Student: The target is an Immunity protein 30 domain-containing protein from Bacillales, possibly just one domain of it: MYKDLDEFITEYQHTADFWYDVGCVMASEKLSKFGSEDWQELSSIVHNRPLEWQKKLAYCLDTSCNMYELEILLSLLNTEDEELFEICIDTLRSFTTQESKQMILDNPSILNRVNDLLPKAGIVSKKMLEDFLKKLNA

The starting binder is a nanobody: QVQLQESGGGLVQPGGSLRLSCAASGFGVRDYTMSWVRQAPGEGREWVSSITGREGRLYYADSVKGRFTIARDNVKNTLYLLMDSLKSDDTAVYYCARLDHRTRTVSWGQGTQVTVSS

This is the structural model for those sequences.
Amino acid sequence: MYKDLDEFITEYQHTADFWYDVGCVMASEKLSKFGSEDWQELSSIVHNRPLEWQKKLAYCLDTSCNMYELEILLSLLNTEDEELFEICIDTLRSFTTQESKQMILDNPSILNRVNDLLPKAGIVSKKMLEDFLKKLNA
Amino acid sequence: QVQLQESGGGLVQPGGSLRLSCAASGFGVRDYTMSWVRQAPGEGREWVSSITGREGRLYYADSVKGRFTIARDNVKNTLYLLMDSLKSDDTAVYYCARLDHRTRTVSWGQGTQVTVSS
Repeated sequence: MYKDLDEFITEYQHTADFWYDVGCVMASEKLSKFGSEDWQELSSIVHNRPLEWQKKLAYCLDTSCNMYELEILLSLLNTEDEELFEICIDTLRSFTTQESKQMILDNPSILNRVNDLLPKAGIVSKKMLEDFLKKLNA
Repeated sequence: QVQLQESGGGLVQPGGSLRLSCAASGFGVRDYTMSWVRQAPGEGREWVSSITGREGRLYYADSVKGRFTIARDNVKNTLYLLMDSLKSDDTAVYYCARLDHRTRTVSWGQGTQVTVSS
């Protein structure tokens, strides 16, 4: 299953509009069928894929809000790319269990970076980042 | 209850045309992104075309661009795929699909067979 997802993201790296309108829903259906071996293989390849590939995956990693998805998102946050960082934060907003929140809080650099971005953010990004902080402290 | 029922498939010669229909019930086709996806024997499902529910934006796979047209009739609650200049590579079962962005799920029809053969 992970090869099918990898090929789908690779083949359909067209516009962001396509990914938002079509691609991420189809990718989420593929992710919903993942077993533990698929997650292990996906985790092993993610960081070797291009940045735009990583952004497309990050949009979809709230399909089941499971620990595999959370771990991949946390690993992708170690990026210098602000857009990938914001996509990961946006996706992390769906992770609402106390265990998920604690795993995020165990990485204080995430909160520091979010707070550093807030004064620079446009209106949409700012609302997203503020909501992330609010849900994390709830 | 979400239901999707495809029709209009058949046997056609290369260069021919077909119109596929997908009758939808339990939801409005203009409220969701609707898609056509095909599957050739022994292969995975290949995305073909989509129309978005909000703005009616149209998307086509490169392999069908210029030959296929996706359309919908909101009154009949029906999705169409108008296929022209058919090639043997277009032989597949064609599925109608509803993409639900809120739940991140896809609802599938049962499919209709298109066979392009001389």

Numbering each chain sequentially, without an antibody scheme, how does the binder sit?

Tutor: All structures and outcomes here are computed, with no experiment behind them. The binder lies against a mostly helical surface. Its framework Trp47, CDR2 Ser50 and Tyr59, and CDR3 Leu99 cover a hydrophobic patch of target Phe18, Val22, Val25 and Met26. Acidic residues surround it: target Asp21 meets binder Thr52, Arg57, Tyr59 and His101, target Asp62 pairs with binder Arg104, and target Glu29 meets binder Val106 and Trp108.

Student: What does H101W/R104Y do to the binder?

Tutor: It is predicted to destabilize the complex greatly. In CDR3, His101 loses its hydrogen bonds to the backbone of target Tyr20 and Asp21, and Arg104 its salt bridge to target Asp62. The mutant has no reliable placement, perhaps because bulky aromatics cannot reproduce these polar links.

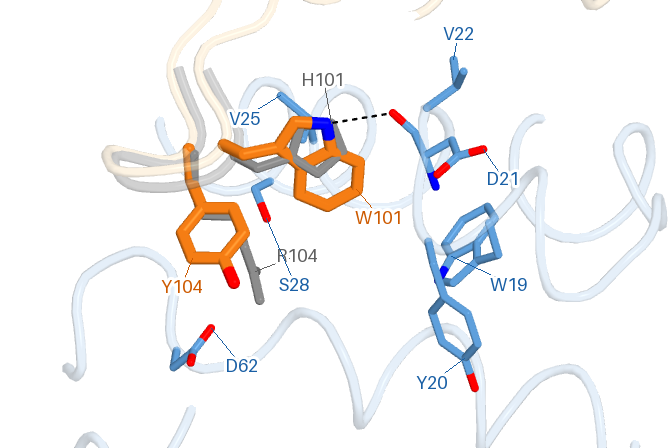
H101W/R104Y, with old side chains gray, new ones orange, and target residues including Tyr20, Asp21 and Asp62 blue. In every panel, a dashed line is a polar contact in that particular model; only those that persist from model to model count as bonds in the text.

Student: And R57N/T105W?

Tutor: It underperforms the start in silico, and its position is uncertain. Asparagine is short and neutral, so cannot replace Arg57's salt bridge to target Asp21. CDR3 Thr105 only grazes target Val25, and tryptophan may not fit there.

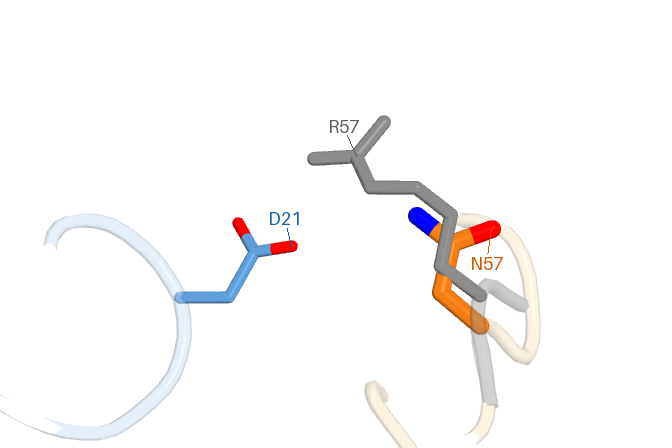
R57N beside target Asp21.

Student: What about L99I/T105V?

Tutor: By the score it is far inferior to the start, with no dependable pose. Leu99 rests on target Val22, Val25 and Met26, and isoleucine's earlier branching might spoil that fit. Valine also removes Thr105's hydroxyl, so either change could be responsible.

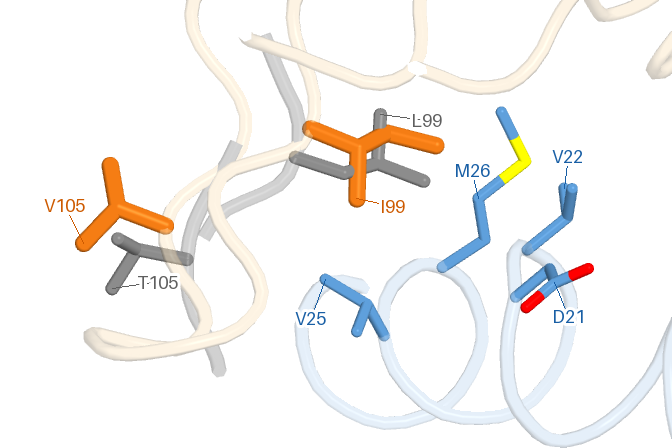
L99I/T105V with target Asp21, Val22, Val25 and Met26.

Student: How does S35F/T52I fare?

Tutor: It is predicted to weaken binding sharply. CDR1 Ser35 just reaches target Met26, while Thr52 lies against target Asp21. No clear arrangement emerges, but phenylalanine may crowd the interface, and isoleucine would put a greasy group beside a charge.

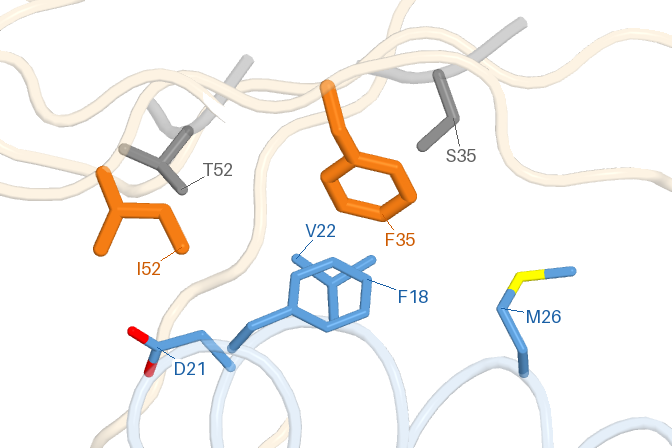
S35F/T52I with target Phe18, Asp21, Val22 and Met26.

Student: And S50E/T105E?

Tutor: This mutant underperforms badly in silico and cannot be placed with confidence. Ser50 sits on target Val22, and Thr105 near target Val25. Glutamates probably suit neither these hydrophobic neighbors nor the acidic surroundings.

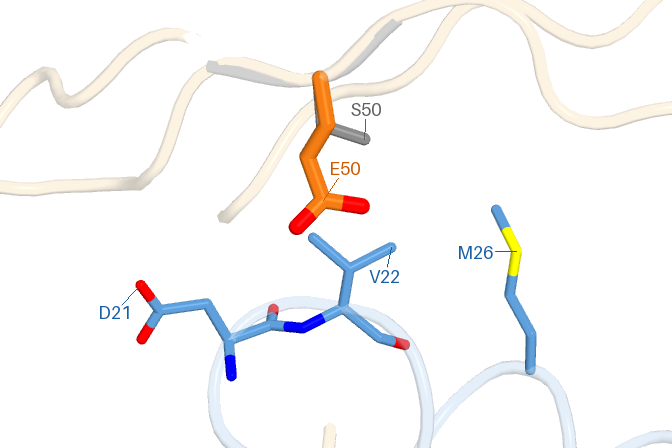
S50E laid onto the earlier design's pose, with target Asp21, Val22 and Met26.

Student: What happens with L99Y/R104G?

Tutor: It is predicted to destabilize the complex severely, so the start remains the current lead. Tyrosine may be too large for Leu99's hydrophobic seat, while glycine gives up Arg104's salt bridge and its hydrogen bonds to target Ser28 and the backbone of target Tyr59. The new contacts are uncertain.

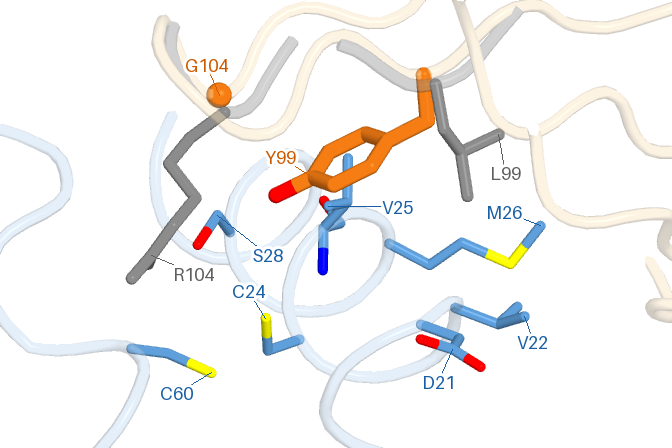
L99Y/R104G laid onto the earlier design's pose, with target Val22, Val25, Met26 and Ser28.

Student: And R54W/Y59V, in CDR2?

Tutor: It is far inferior by the score, without a convincing pose. Arg54 has no lasting target contact, but binder Tyr59 spans target Phe18, Asp21 and Val22 and hydrogen-bonds to Asp21. Valine lacks both that reach and the hydroxyl, a plausible cause, though the tryptophan could contribute.

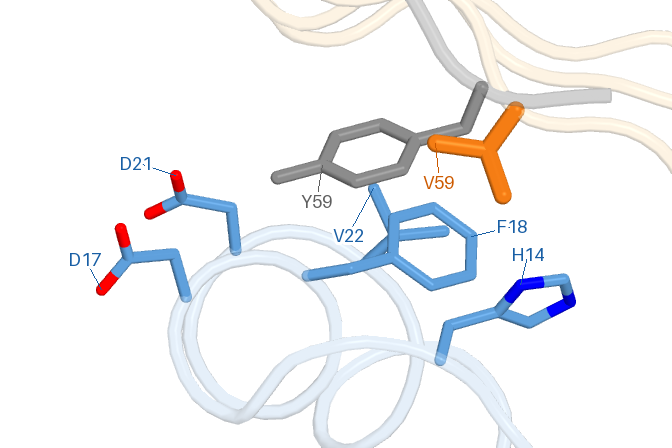
Y59V with target Phe18, Asp21 and Val22.

Student: What about G28T/R104K?

Tutor: It outperforms the start in silico and becomes the current lead. Lys104 keeps the salt bridge to target Asp62 and still touches Ser28, but lacks arginine's hydrogen bonds and its contact with target Cys24. CDR1 position 28 has no steady contact before or after. The contacts don't explain the gain, and neither change can be credited alone.

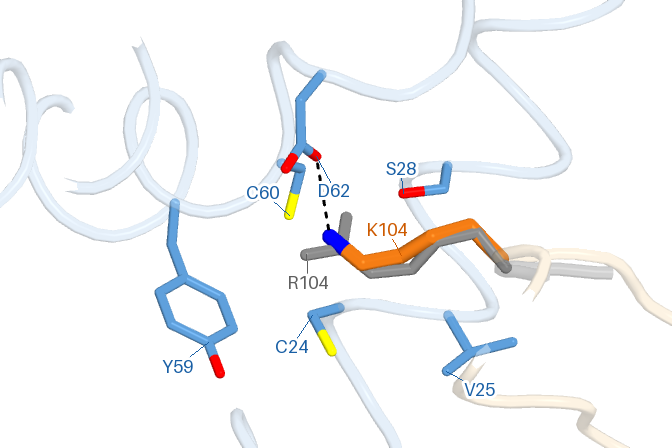
R104K with target Cys24, Ser28, Tyr59 and Asp62.

Student: How does D100E/H101Q compare with that?

Tutor: It is about level by the score and is not kept. Either acid at binder position 100 only brushes target Val25. Gln101 retains the hydrogen bond to target Tyr20's backbone but loses histidine's contacts with Asp21 and Val25. Binder Lys104 gains contact with target Cys24, possibly compensating.

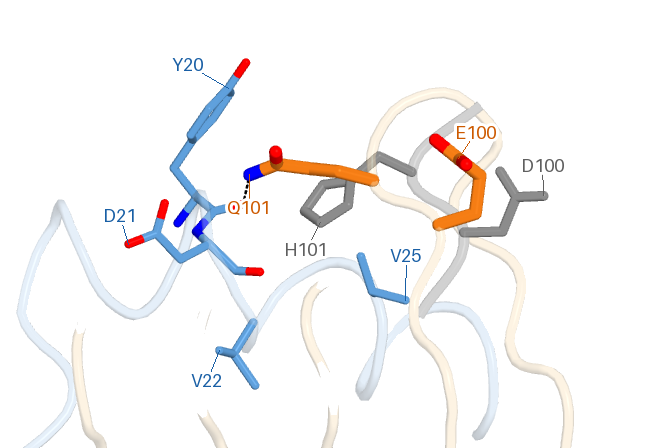
D100E/H101Q with target Tyr20, Asp21 and Val25.

Student: And G56D/H101Q?

Tutor: Predicted binding is essentially unchanged, and the current lead stays. CDR2 position 56 makes no steady contact either way. Here Gln101 reproduces histidine's hydrogen bonds to the target backbone and its packing, suggesting an amide can do similar work.

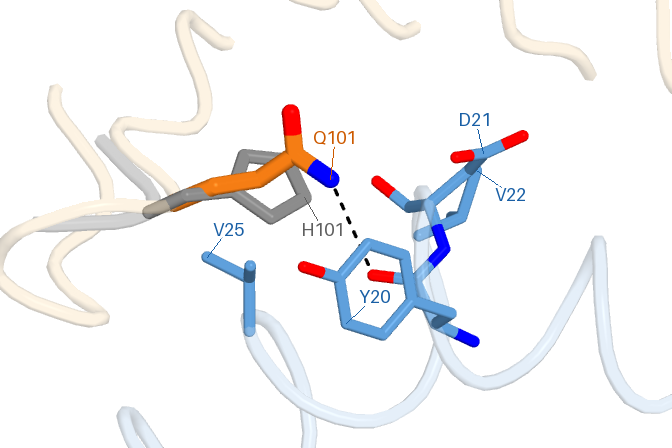
H101Q with target Tyr20, Asp21, Val22 and Val25.

Student: What of R30S/H101Q?

Tutor: It roughly ties in silico, so neither change is adopted. Neither arginine nor serine at CDR1 position 30 engages the target consistently. Gln101 holds on to target Tyr20's backbone and Val25, while letting go of Asp21.

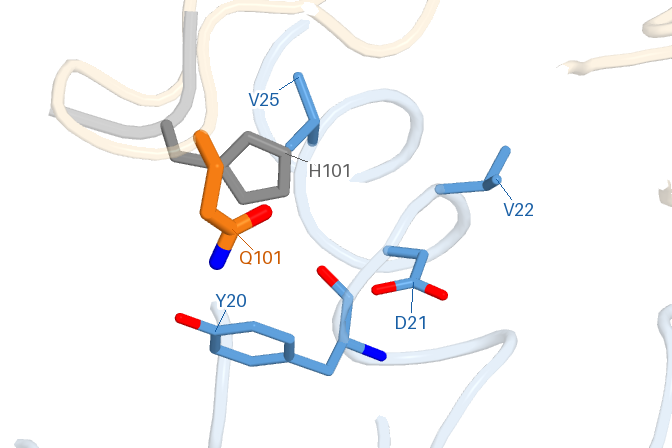
H101Q near target Tyr20, Asp21 and Val25.

Student: And Y59N/T105Y?

Tutor: That is predicted to weaken binding greatly, leaving the pose unresolved. Asparagine is polar but has no ring to cover target Phe18 and Val22 as binder Tyr59 does. A large tyrosine replacing the peripheral Thr105 may also interfere.

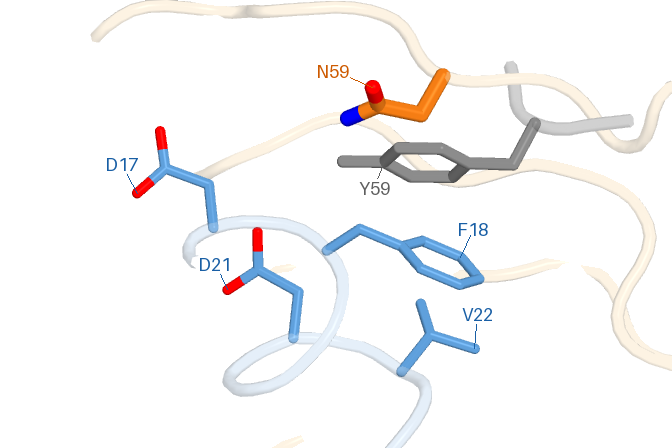
Y59N with target Asp17, Phe18, Asp21 and Val22.

Student: What does R30S/V106I do?

Tutor: It is predicted to stabilize the complex substantially, and both changes enter the current lead. CDR3 Val106 touches target Val25 and Glu29; isoleucine, one carbon larger, also reaches Met26. Ser30 still makes no steady contact. Fuller coverage of the hydrophobic patch is the likelier explanation, although no mutant tests V106I alone.

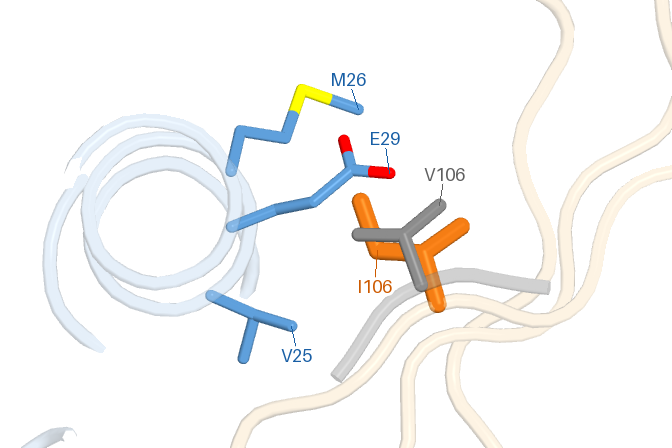
V106I with target Val25, Met26 and Glu29.

Student: And R57Q/I106M from there?

Tutor: It underperforms the current lead by a wide margin in silico. Arg57's salt bridge to target Asp21 dwindles to a glancing touch from glutamine. Met106 keeps target Met26 and Glu29 but loses Val25, and binder Tyr59 loses a contact with target Asp17. Both lost charge and poorer packing may matter.

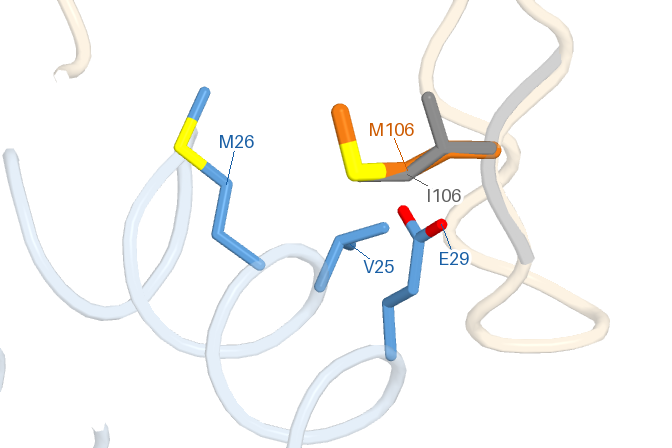
I106M with target Val25, Met26 and Glu29.

Student: How about G53P/H101Q?

Tutor: It is inferior by the score and is dropped. Gln101 keeps the backbone hydrogen bonds, leaning on target Asp21 instead of Val25. Position 53 has no steady contact either way. Since other mutants carrying H101Q come out level, proline may be straining CDR2, though the contacts don't show this.

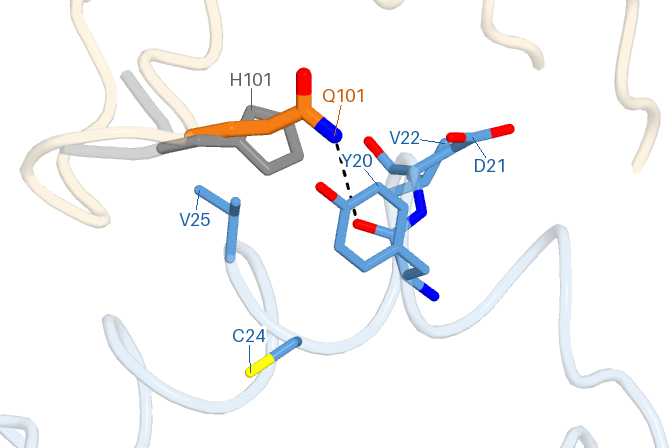
H101Q with target Tyr20, Asp21, Cys24 and Val25.

Student: Which design is best overall?

Tutor: The one carrying G28T/R30S/R104K/V106I. It is predicted to bind far more strongly than the start, with moderate confidence in the modelled interface. Its sequence is: QVQLQESGGGLVQPGGSLRLSCAASGFTVSDYTMSWVRQAPGEGREWVSSITGREGRLYYADSVKGRFTIARDNVKNTLYLLMDSLKSDDTAVYYCARLDHRTKTISWGQGTQVTVSS

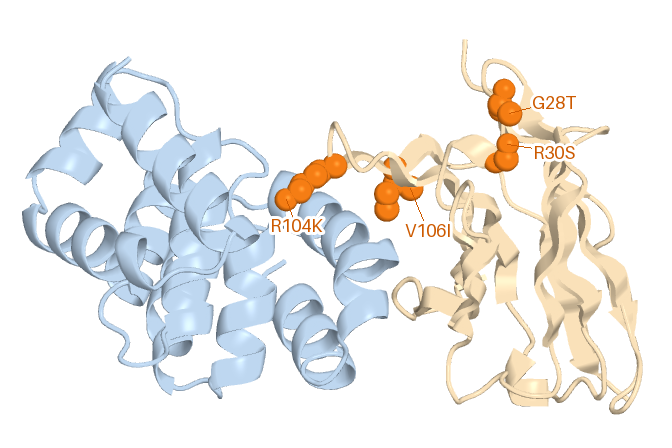
The final complex, target pale blue and binder pale orange, with side chains that differ from the start as orange spheres.

Student: So what does this target want from a binder?

Tutor: The predictions favor close hydrophobic coverage of target Phe18, Val22, Val25 and Met26, using binder aromatics Trp47 and Tyr59, small Ser50, and branched Leu99 and Ile106. Around that patch, they favor positive charges at binder positions 57 and 104, facing target Asp21 and Asp62. Hydrogen bonds complete the rim: binder Tyr59 to target Asp21, Trp108 to target Glu29, and histidine, or perhaps glutamine, at 101 to the target backbone.

They disfavor mutants that remove those charges or the ring at binder position 59, add acids beside the hydrophobic patch, reshape Leu99, or put bulky aromatics at 35, 101 or 105. Because the changes come in pairs, each single-position preference remains an inference.